Shaping a nanobody against a CDGSH-type zinc finger protein

The target is a CDGSH-type zinc finger protein from Actinomycetes, possibly just one domain of it. The site combines short strands, several loops and a little helix, with nonpolar residues set among charged ones.

Target sequence: MTDDSAPEANSQTKPTTIKTVDNGPLQIKGAAQLVDHDGNSYDTGKTIFLCRCGESRNKPFCDGSHAKVGFVAGQRAAAAEQAQDA

Starting nanobody: QVQLQESGGGLVQAGGSLRLSCAASRSIDNFLGVNWYRQPPGMQRELVATIYMYGRTKYADSVKGRFTISRDRARNTVYLQMNSLKPEDTGVYYCNADVLYDDTPLPYAYWGQGTQVTVSS

In silico complex, binder last:
Amino acid sequence: MTDDSAPEANSQTKPTTIKTVDNGPLQIKGAAQLVDHDGNSYDTGKTIFLCRCGESRNKPFCDGSHAKVGFVAGQRAAAAEQAQDA
Amino acid sequence: QVQLQESGGGLVQAGGSLRLSCAASRSIDNFLGVNWYRQPPGMQRELVATIYMYGRTKYADSVKGRFTISRDRARNTVYLQMNSLKPEDTGVYYCNADVLYDDTPLPYAYWGQGTQVTVSS
């Protein structure tokens, strides 16, 4: 059993993204397995919204409470020039 | 735009059962929650049941043990199974969804047009 082989030719994996949506949840797009403390998997869809505000009544998932409580978070990772990407 | 269409209402005798359906016009994978509300004749609308993203459910005390909310992601549909119906369950039942779109912080609320449930004694 080896892991040094290239993937199949027509398969290309994009990195999973986790976005800190302004004043809202963590948004996850891409392949991800969400597990509890004991390693049990949650049943999730294509896009995952996780609570960032701490107020969700359906933790770990967002339930919209961030909007009701007026959660504010708008931080950016860095001041950066616009990047061009093809 | 999300469109929600309720169905399954009707006239039923007390003690009977109905199953309501709320069909969404697109995938329900990013719905934060789907709610059933009801509006009894001459009264304000009240929350009956909620199914949250990934399956947690909550119920009004008046329906606990009699009503069950569930979903079928493959059919983009949420159900309300109503058992042991009572005349006080009479009303218009509305499906409501809170949808969070990519890259936006505010959920958008969508409502169906409602389906009549009448429970005769």
């Amino acid at each position: 059993m080896t892991d040094d082989s290239a993937p199949e030719a027509n398969s290309q994996t994009k990195p999973t993204t986790i976005k800190t949506v302004d004043n809202g949840p963590l948004q996850i797009k891409g392949a991800a397995q969400l597990v509890d403390h004991d390693g049990n998997s949650y049943d999730t869809g294509k896009t995952i919204f996780l609570c960032r505000c701490g107020e969700s009544r359906n933790k770990p998932f967002c339930d919209g409470s961030h909007a009701k409580v007026g959660f504010v978070a708008g931080q950016r990772a860095a001041a950066a020039e616009q990047a061009q990407d093809a | 735009q999300v469109q929600l269409q309720e169905s399954g209402g009707g006239l039923v005798q007390a003690g009977g059962s109905l199953r309501l359906s709320c069909a969404a016009s697109r995938s329900i994978d990013n719905f934060l929650g789907v709610n059933w509300y009801r509006q009894p004749p001459g009264m304000q609308r009240e929350l009956v049941a909620t199914i949250y993203m990934y399956g947690r459910t909550k119920y009004a005390d008046s329906v606990k043990g009699r009503f069950t909310i569930s979903r079928d992601r493959a059919r983009n549909t949420v159900y309300l199974q109503m058992n042991s119906l009572k005349p006080e369950d009479t009303g218009v039942y509305y499906c409501n969804a809170d949808v969070l779109y990519d890259d936006t912080p505010l959920p958008y609320a969508y409502w169906g047009q409602g389906t009549q449930v009448t429970v005769s004694s």

Every structure and outcome here is a model's prediction of the interface, and none is a laboratory measurement. Residues are numbered sequentially along each chain, not by an antibody scheme. Each variant makes one substitution in the nanobody and is compared with the working design, the best so far, which remains in place unless a substitution is kept.

In CDR3, the binder's L100 rests against the target's P25 and F49. Is the L100H variant going to bind worse?

Result: Yes, it is predicted to bind worse, and the model cannot place it reliably. Histidine's polar ring probably suits this nonpolar patch less well than leucine does.

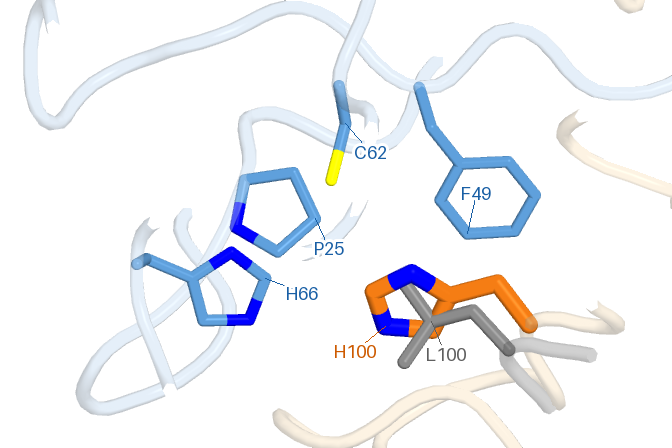
L100H near the target's P25 and F49, with the old side chain gray, the new one orange and target residues blue. The close-ups each come from a single predicted structure, whose polar contacts are dashed; the description keeps to bonds found in a majority of the models.

In CDR1, L32 lies against the target's C62 and D63. How does binding shift, if at all, with L32R?

Result: Predicted binding shifts sharply downward, with no dependable pose. Arginine might seem a partner for D63, but its long, charged side chain probably cannot fit where leucine does.

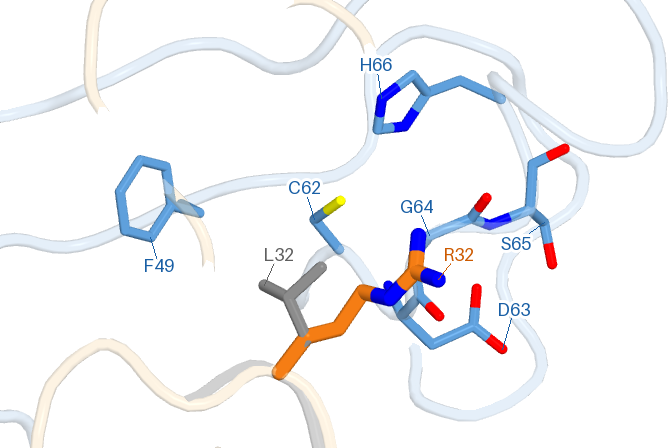
L32R laid onto the earlier design's pose, near the target's C62 and D63.

T104 in CDR3 only grazes the target's V21. Does T104I bind more tightly or more loosely than the working design?

Result: Neither; it is predicted to bind about as well. Isoleucine also just brushes V21, and the binder's P105 loses contact with the target's N23. The position seems too peripheral for extra nonpolar surface to pay.

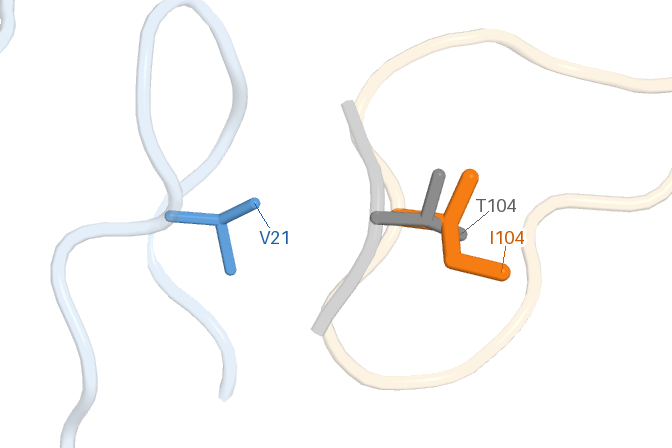
T104I beside the target's V21.

D103 in CDR3 forms a salt bridge with the target's K19 and hydrogen bonds to its Q27, one through the backbone. Does D103Q represent an improvement?

Result: No, a predicted regression, and the pose becomes uncertain. Glutamine can still hydrogen bond, but it is longer and neutral, so the missing charge pair with K19 is a likely cause.

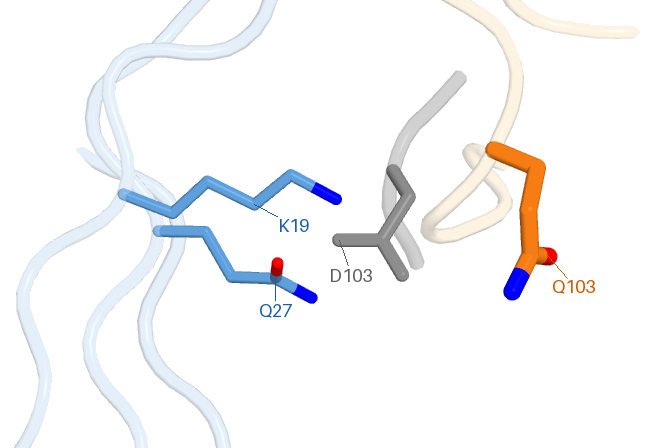
D103Q with the target's K19 and Q27.

Return to L100, on the target's P25 and F49. Is L100E positive, negative or null for affinity?

Result: Strongly negative, the model predicts, and it finds no convincing placement. Burying a carboxylate against proline and phenylalanine would strip away its water with nothing to compensate.

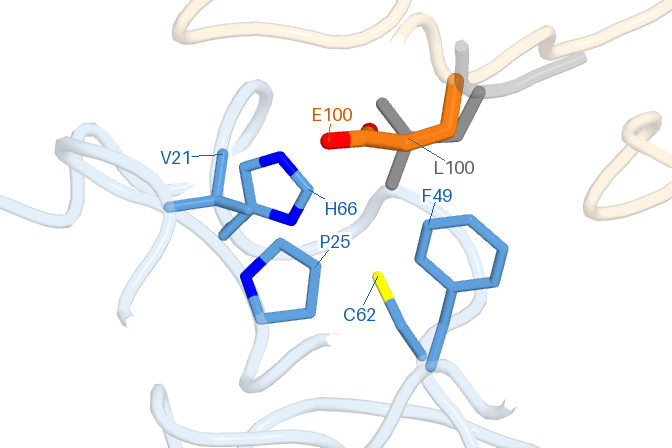
L100E near the target's V21, P25 and F49.

In CDR2, Y54 leans on the target's T44 and F61 and hydrogen bonds to its backbone at T47. Is Y54K going to bind worse?

Result: Yes, far worse in the prediction, with no trustworthy pose. Lysine probably fails to replace the ring's broad surface, and it brings a charge close to F61.

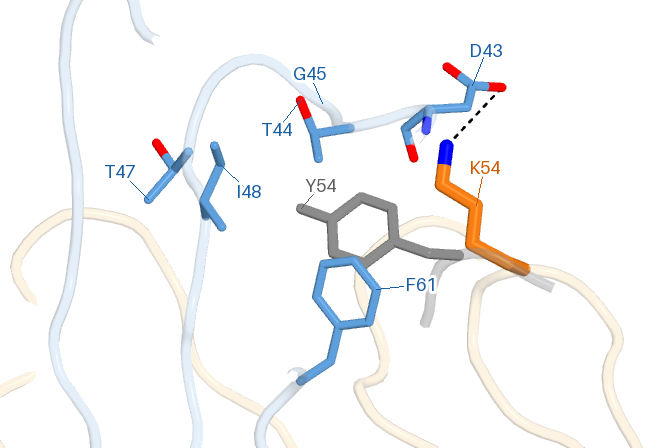
Y54K with the target's T44, T47 and F61.

Consider L32 again, against the target's C62 and D63. Which way, if any, does L32Y move binding?

Result: Predicted binding moves downward, and the docking is uncertain. Since neutral tyrosine loses as well as arginine, size or shape may be the common problem.

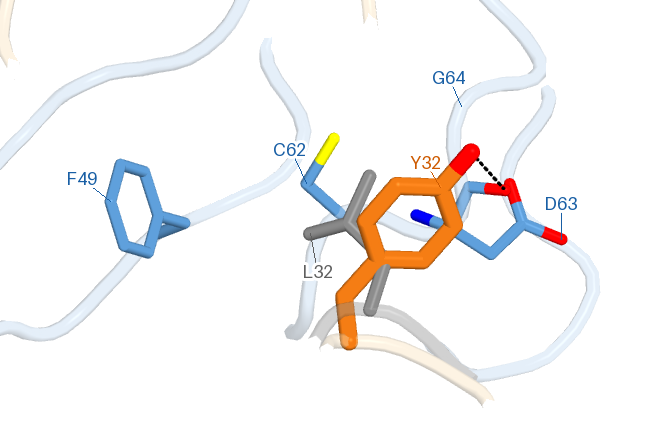
L32Y near the target's C62 and D63.

Y54F removes the hydroxyl from the tyrosine that touches the target's T44 and F61 and bonds to its T47 backbone. Is binding tighter or looser?

Result: Neither; computed binding is about the same. Phenylalanine loses the hydrogen bond, keeps T44 and F61, and adds contact with the target's D43. The ring appears to matter more than the hydroxyl.

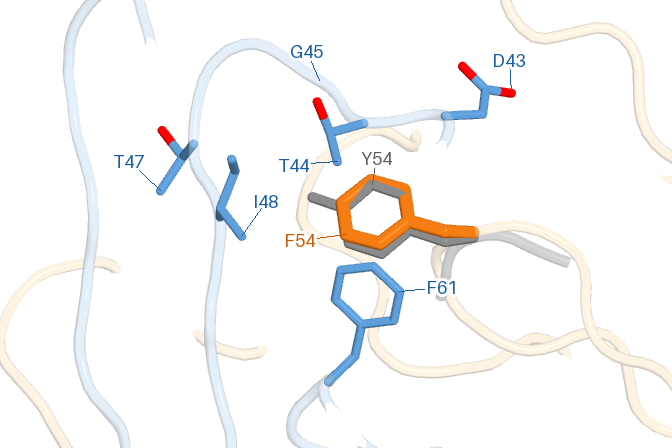
Y54F with the target's D43, T44, T47 and F61.

L100F offers an aromatic ring where leucine meets the target's P25 and F49. Is that an improvement?

Result: No, the prediction is a regression, without a reliable pose. Being nonpolar is apparently not enough, and the rigid ring may be too large for the space.

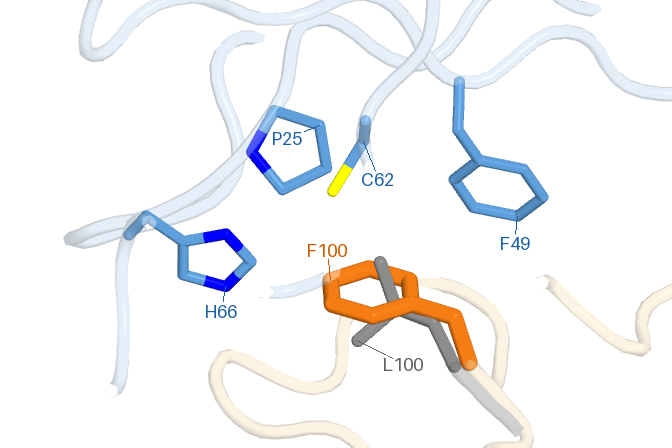
L100F near the target's P25 and F49.

R56 in CDR2 lies against the target's N58. How would you rate R56Q for affinity: positive, negative or null?

Result: Null, by the prediction. Glutamine keeps the contact and adds a hydrogen bond to N58, so a positive charge seems unnecessary here.

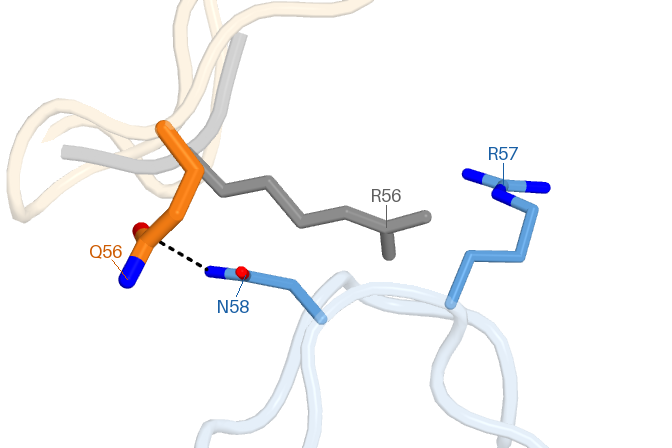
R56Q beside the target's R57 and N58.

Y52 in CDR2 sits against the target's N58 and D63. Is Y52F going to bind worse?

Result: No, it is predicted to bind better, and Y52F enters the working design. Phenylalanine keeps both contacts and reaches the target's R57. The binder's Y54 gains a hydrogen bond to the target's G45 backbone, while the binder's M53 leaves the target's F49. Dropping a hydroxyl that had no evident partner may let the loop settle differently.

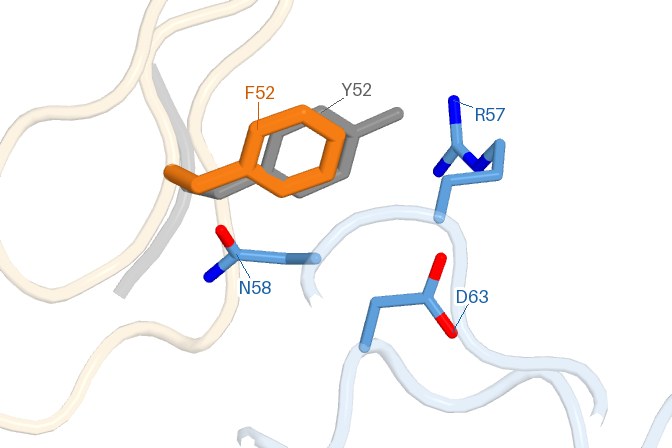
Y52F with the target's R57, N58 and D63.

In this working design, L32 rests on the target's D63. How does binding shift, if at all, with L32F?

Result: It drops steeply in the prediction, and the binder has no well-defined placement. All three larger replacements lose, whether charged, polar or nonpolar, which suggests a tight space.

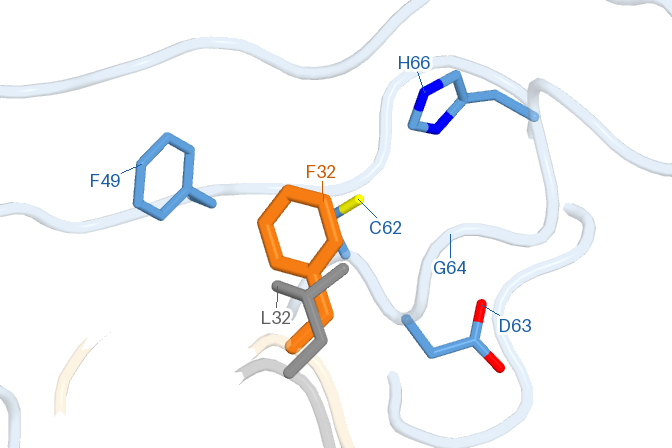
L32F near the target's C62 and D63.

M53 in CDR2 now hydrogen bonds through its backbone to the target's N58. Does M53V bind more tightly or more loosely?

Result: Much more tightly, as modelled, and M53V is kept. The backbone bond persists, and the binder's L32 regains the target's C62. So small a change in contacts hardly explains the gain; perhaps the short, branched valine steadies the loop or relieves crowding.

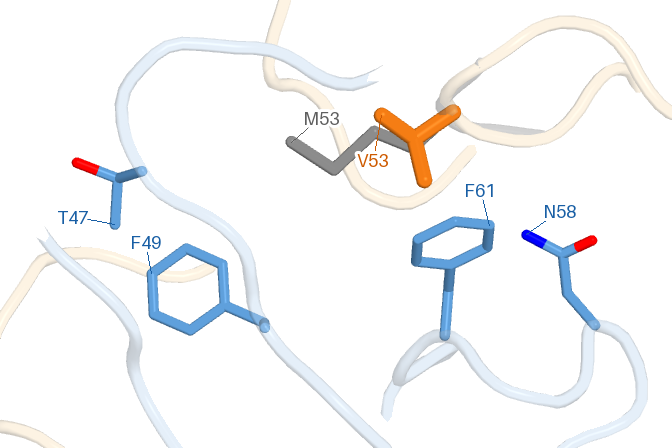
M53V with the target's F49, N58 and F61.

Y54 now covers the target's D43, T44, G45 and F61 and bonds to the G45 backbone. Does Y54G improve binding?

Result: No, predicted binding regresses. Glycine only skims D43 and F61. The binder's D29 and V53 pick up the target's G45 and F61 respectively, but its F52 loses the target's R57 and D63, and its R56 switches a hydrogen bond from the target's K59 backbone to that of R57. The ring probably helps seat the whole loop.

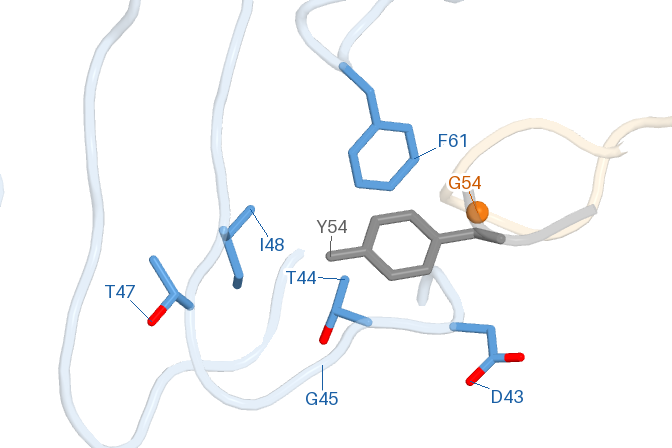
Y54G with the target's D43, T44, G45 and F61.

P107 in CDR3 touches the target's G64, H66 and A67. Is P107V positive, negative or null for affinity?

Result: Positive, the model predicts, and P107V is carried forward. Valine keeps G64 and A67 but lets go of H66, and the binder's Y54 loses the target's D43. The contacts do not account for the gain, though releasing proline's backbone constraint could help CDR3 fit.

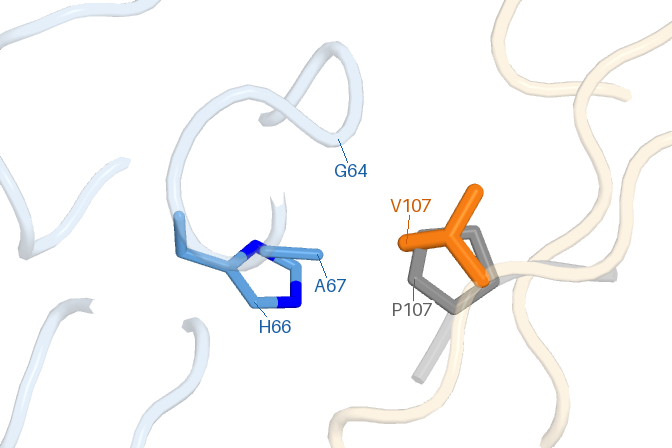
P107V with the target's G64, H66 and A67.

The binder's K58, in CDR2, hydrogen bonds to the target's backbone at R57. Is K58E going to bind worse?

Result: No, it is expected to bind about equally. Glutamate forms a salt bridge with R57. Meanwhile the binder's R56 loses its packing on the target's N58 and trades its bond to the K59 backbone for one to the R57 backbone. The gains and losses may cancel.

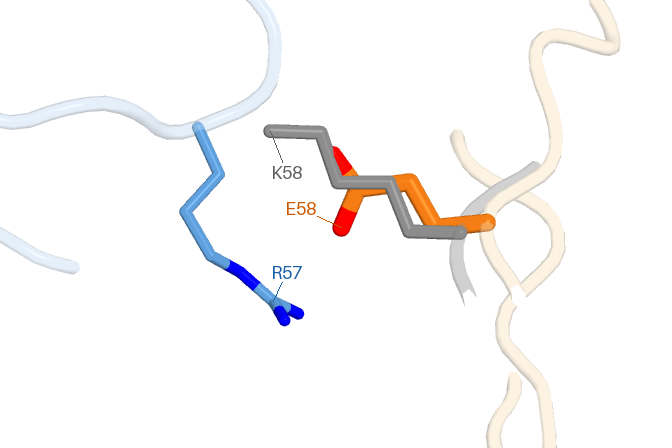
K58E beside the target's R57.

L100 still meets the target's P25 and F49. How does binding shift, if at all, with L100V?

Result: Predicted binding shifts downward. Valine holds F49 but no longer reaches P25. With polar, charged, larger and smaller replacements all losing, leucine seems to supply both the chemistry and the length this patch needs.

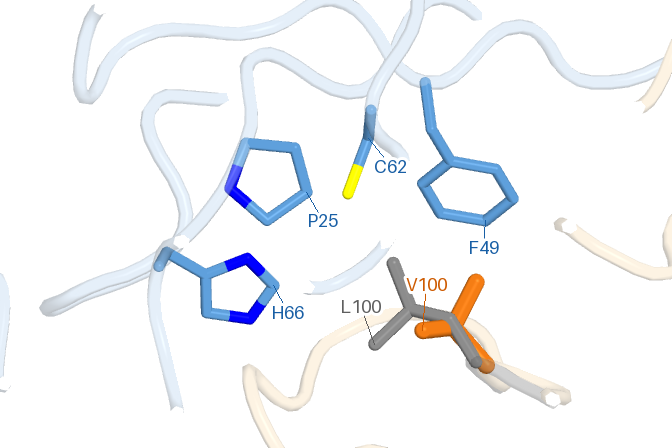
L100V near the target's P25 and F49.

T104 remains in only light contact with the target's V21. Does T104D bind more tightly or more loosely?

Result: More loosely, in the prediction. Aspartate still grazes V21, and the binder's P105 loses the target's N23. The tolerated isoleucine caused that same loss, so charge is the likelier culprit, perhaps through repulsion from the binder's D102 and D103 or the target's D22.

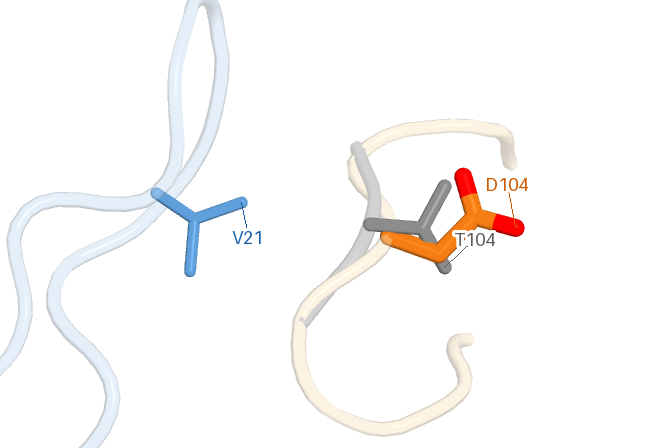
T104D beside the target's V21.

A109 in CDR3 makes no lasting contact with the target. Does A109K represent an improvement?

Result: No; predicted binding is neither better nor worse. Lysine finds no consistent partner either, and probably points into solvent.

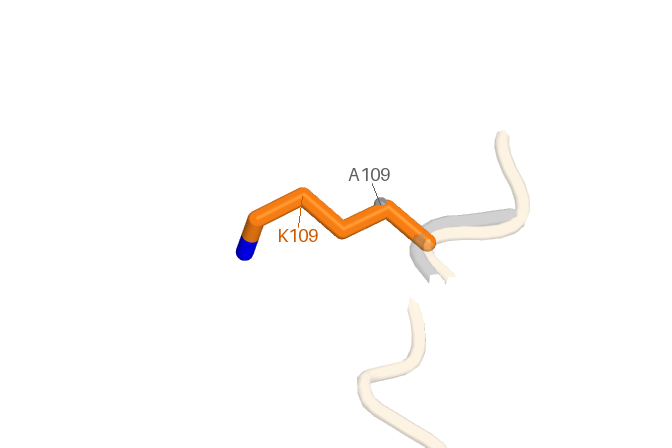
A109K, with no target residue close enough to be drawn.

The best design overall carries Y52F, M53V and P107V. It is predicted to bind far better than the starting nanobody, with a confidently modelled interface.

Final nanobody: QVQLQESGGGLVQAGGSLRLSCAASRSIDNFLGVNWYRQPPGMQRELVATIFVYGRTKYADSVKGRFTISRDRARNTVYLQMNSLKPEDTGVYYCNADVLYDDTPLVYAYWGQGTQVTVSS

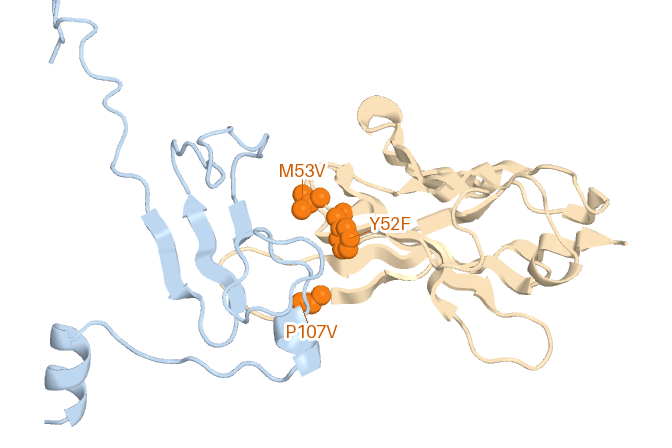
The final complex, with the target pale blue, the binder pale orange and the side chains that differ from the start as orange spheres.

What does this target want from a binder? The predictions favor closely fitted nonpolar side chains. Leucine is preferred at binder position 32, against the target's C62 and D63, and at 100, spanning its P25 and F49. In CDR2 they favor phenylalanine at 52 against the target's R57, N58 and D63, valine at 53, and an aromatic ring at 54 over its T44 and F61. In CDR3 they favor valine at 107, against the target's G64 and A67, and aspartate at 103, paired with its K19. The binder's D102 pairs with the target's K29, and its P105 lies along the target's V21 to N23, though neither was varied.

Binder positions 56, 58 and 109 accept the changes tried without predicted benefit, even when a new hydrogen bond or salt bridge appears. The predictions argue against extra bulk at 32, a change of size or polarity at 100, losing the ring at 54, neutralizing 103, and placing a negative charge at 104.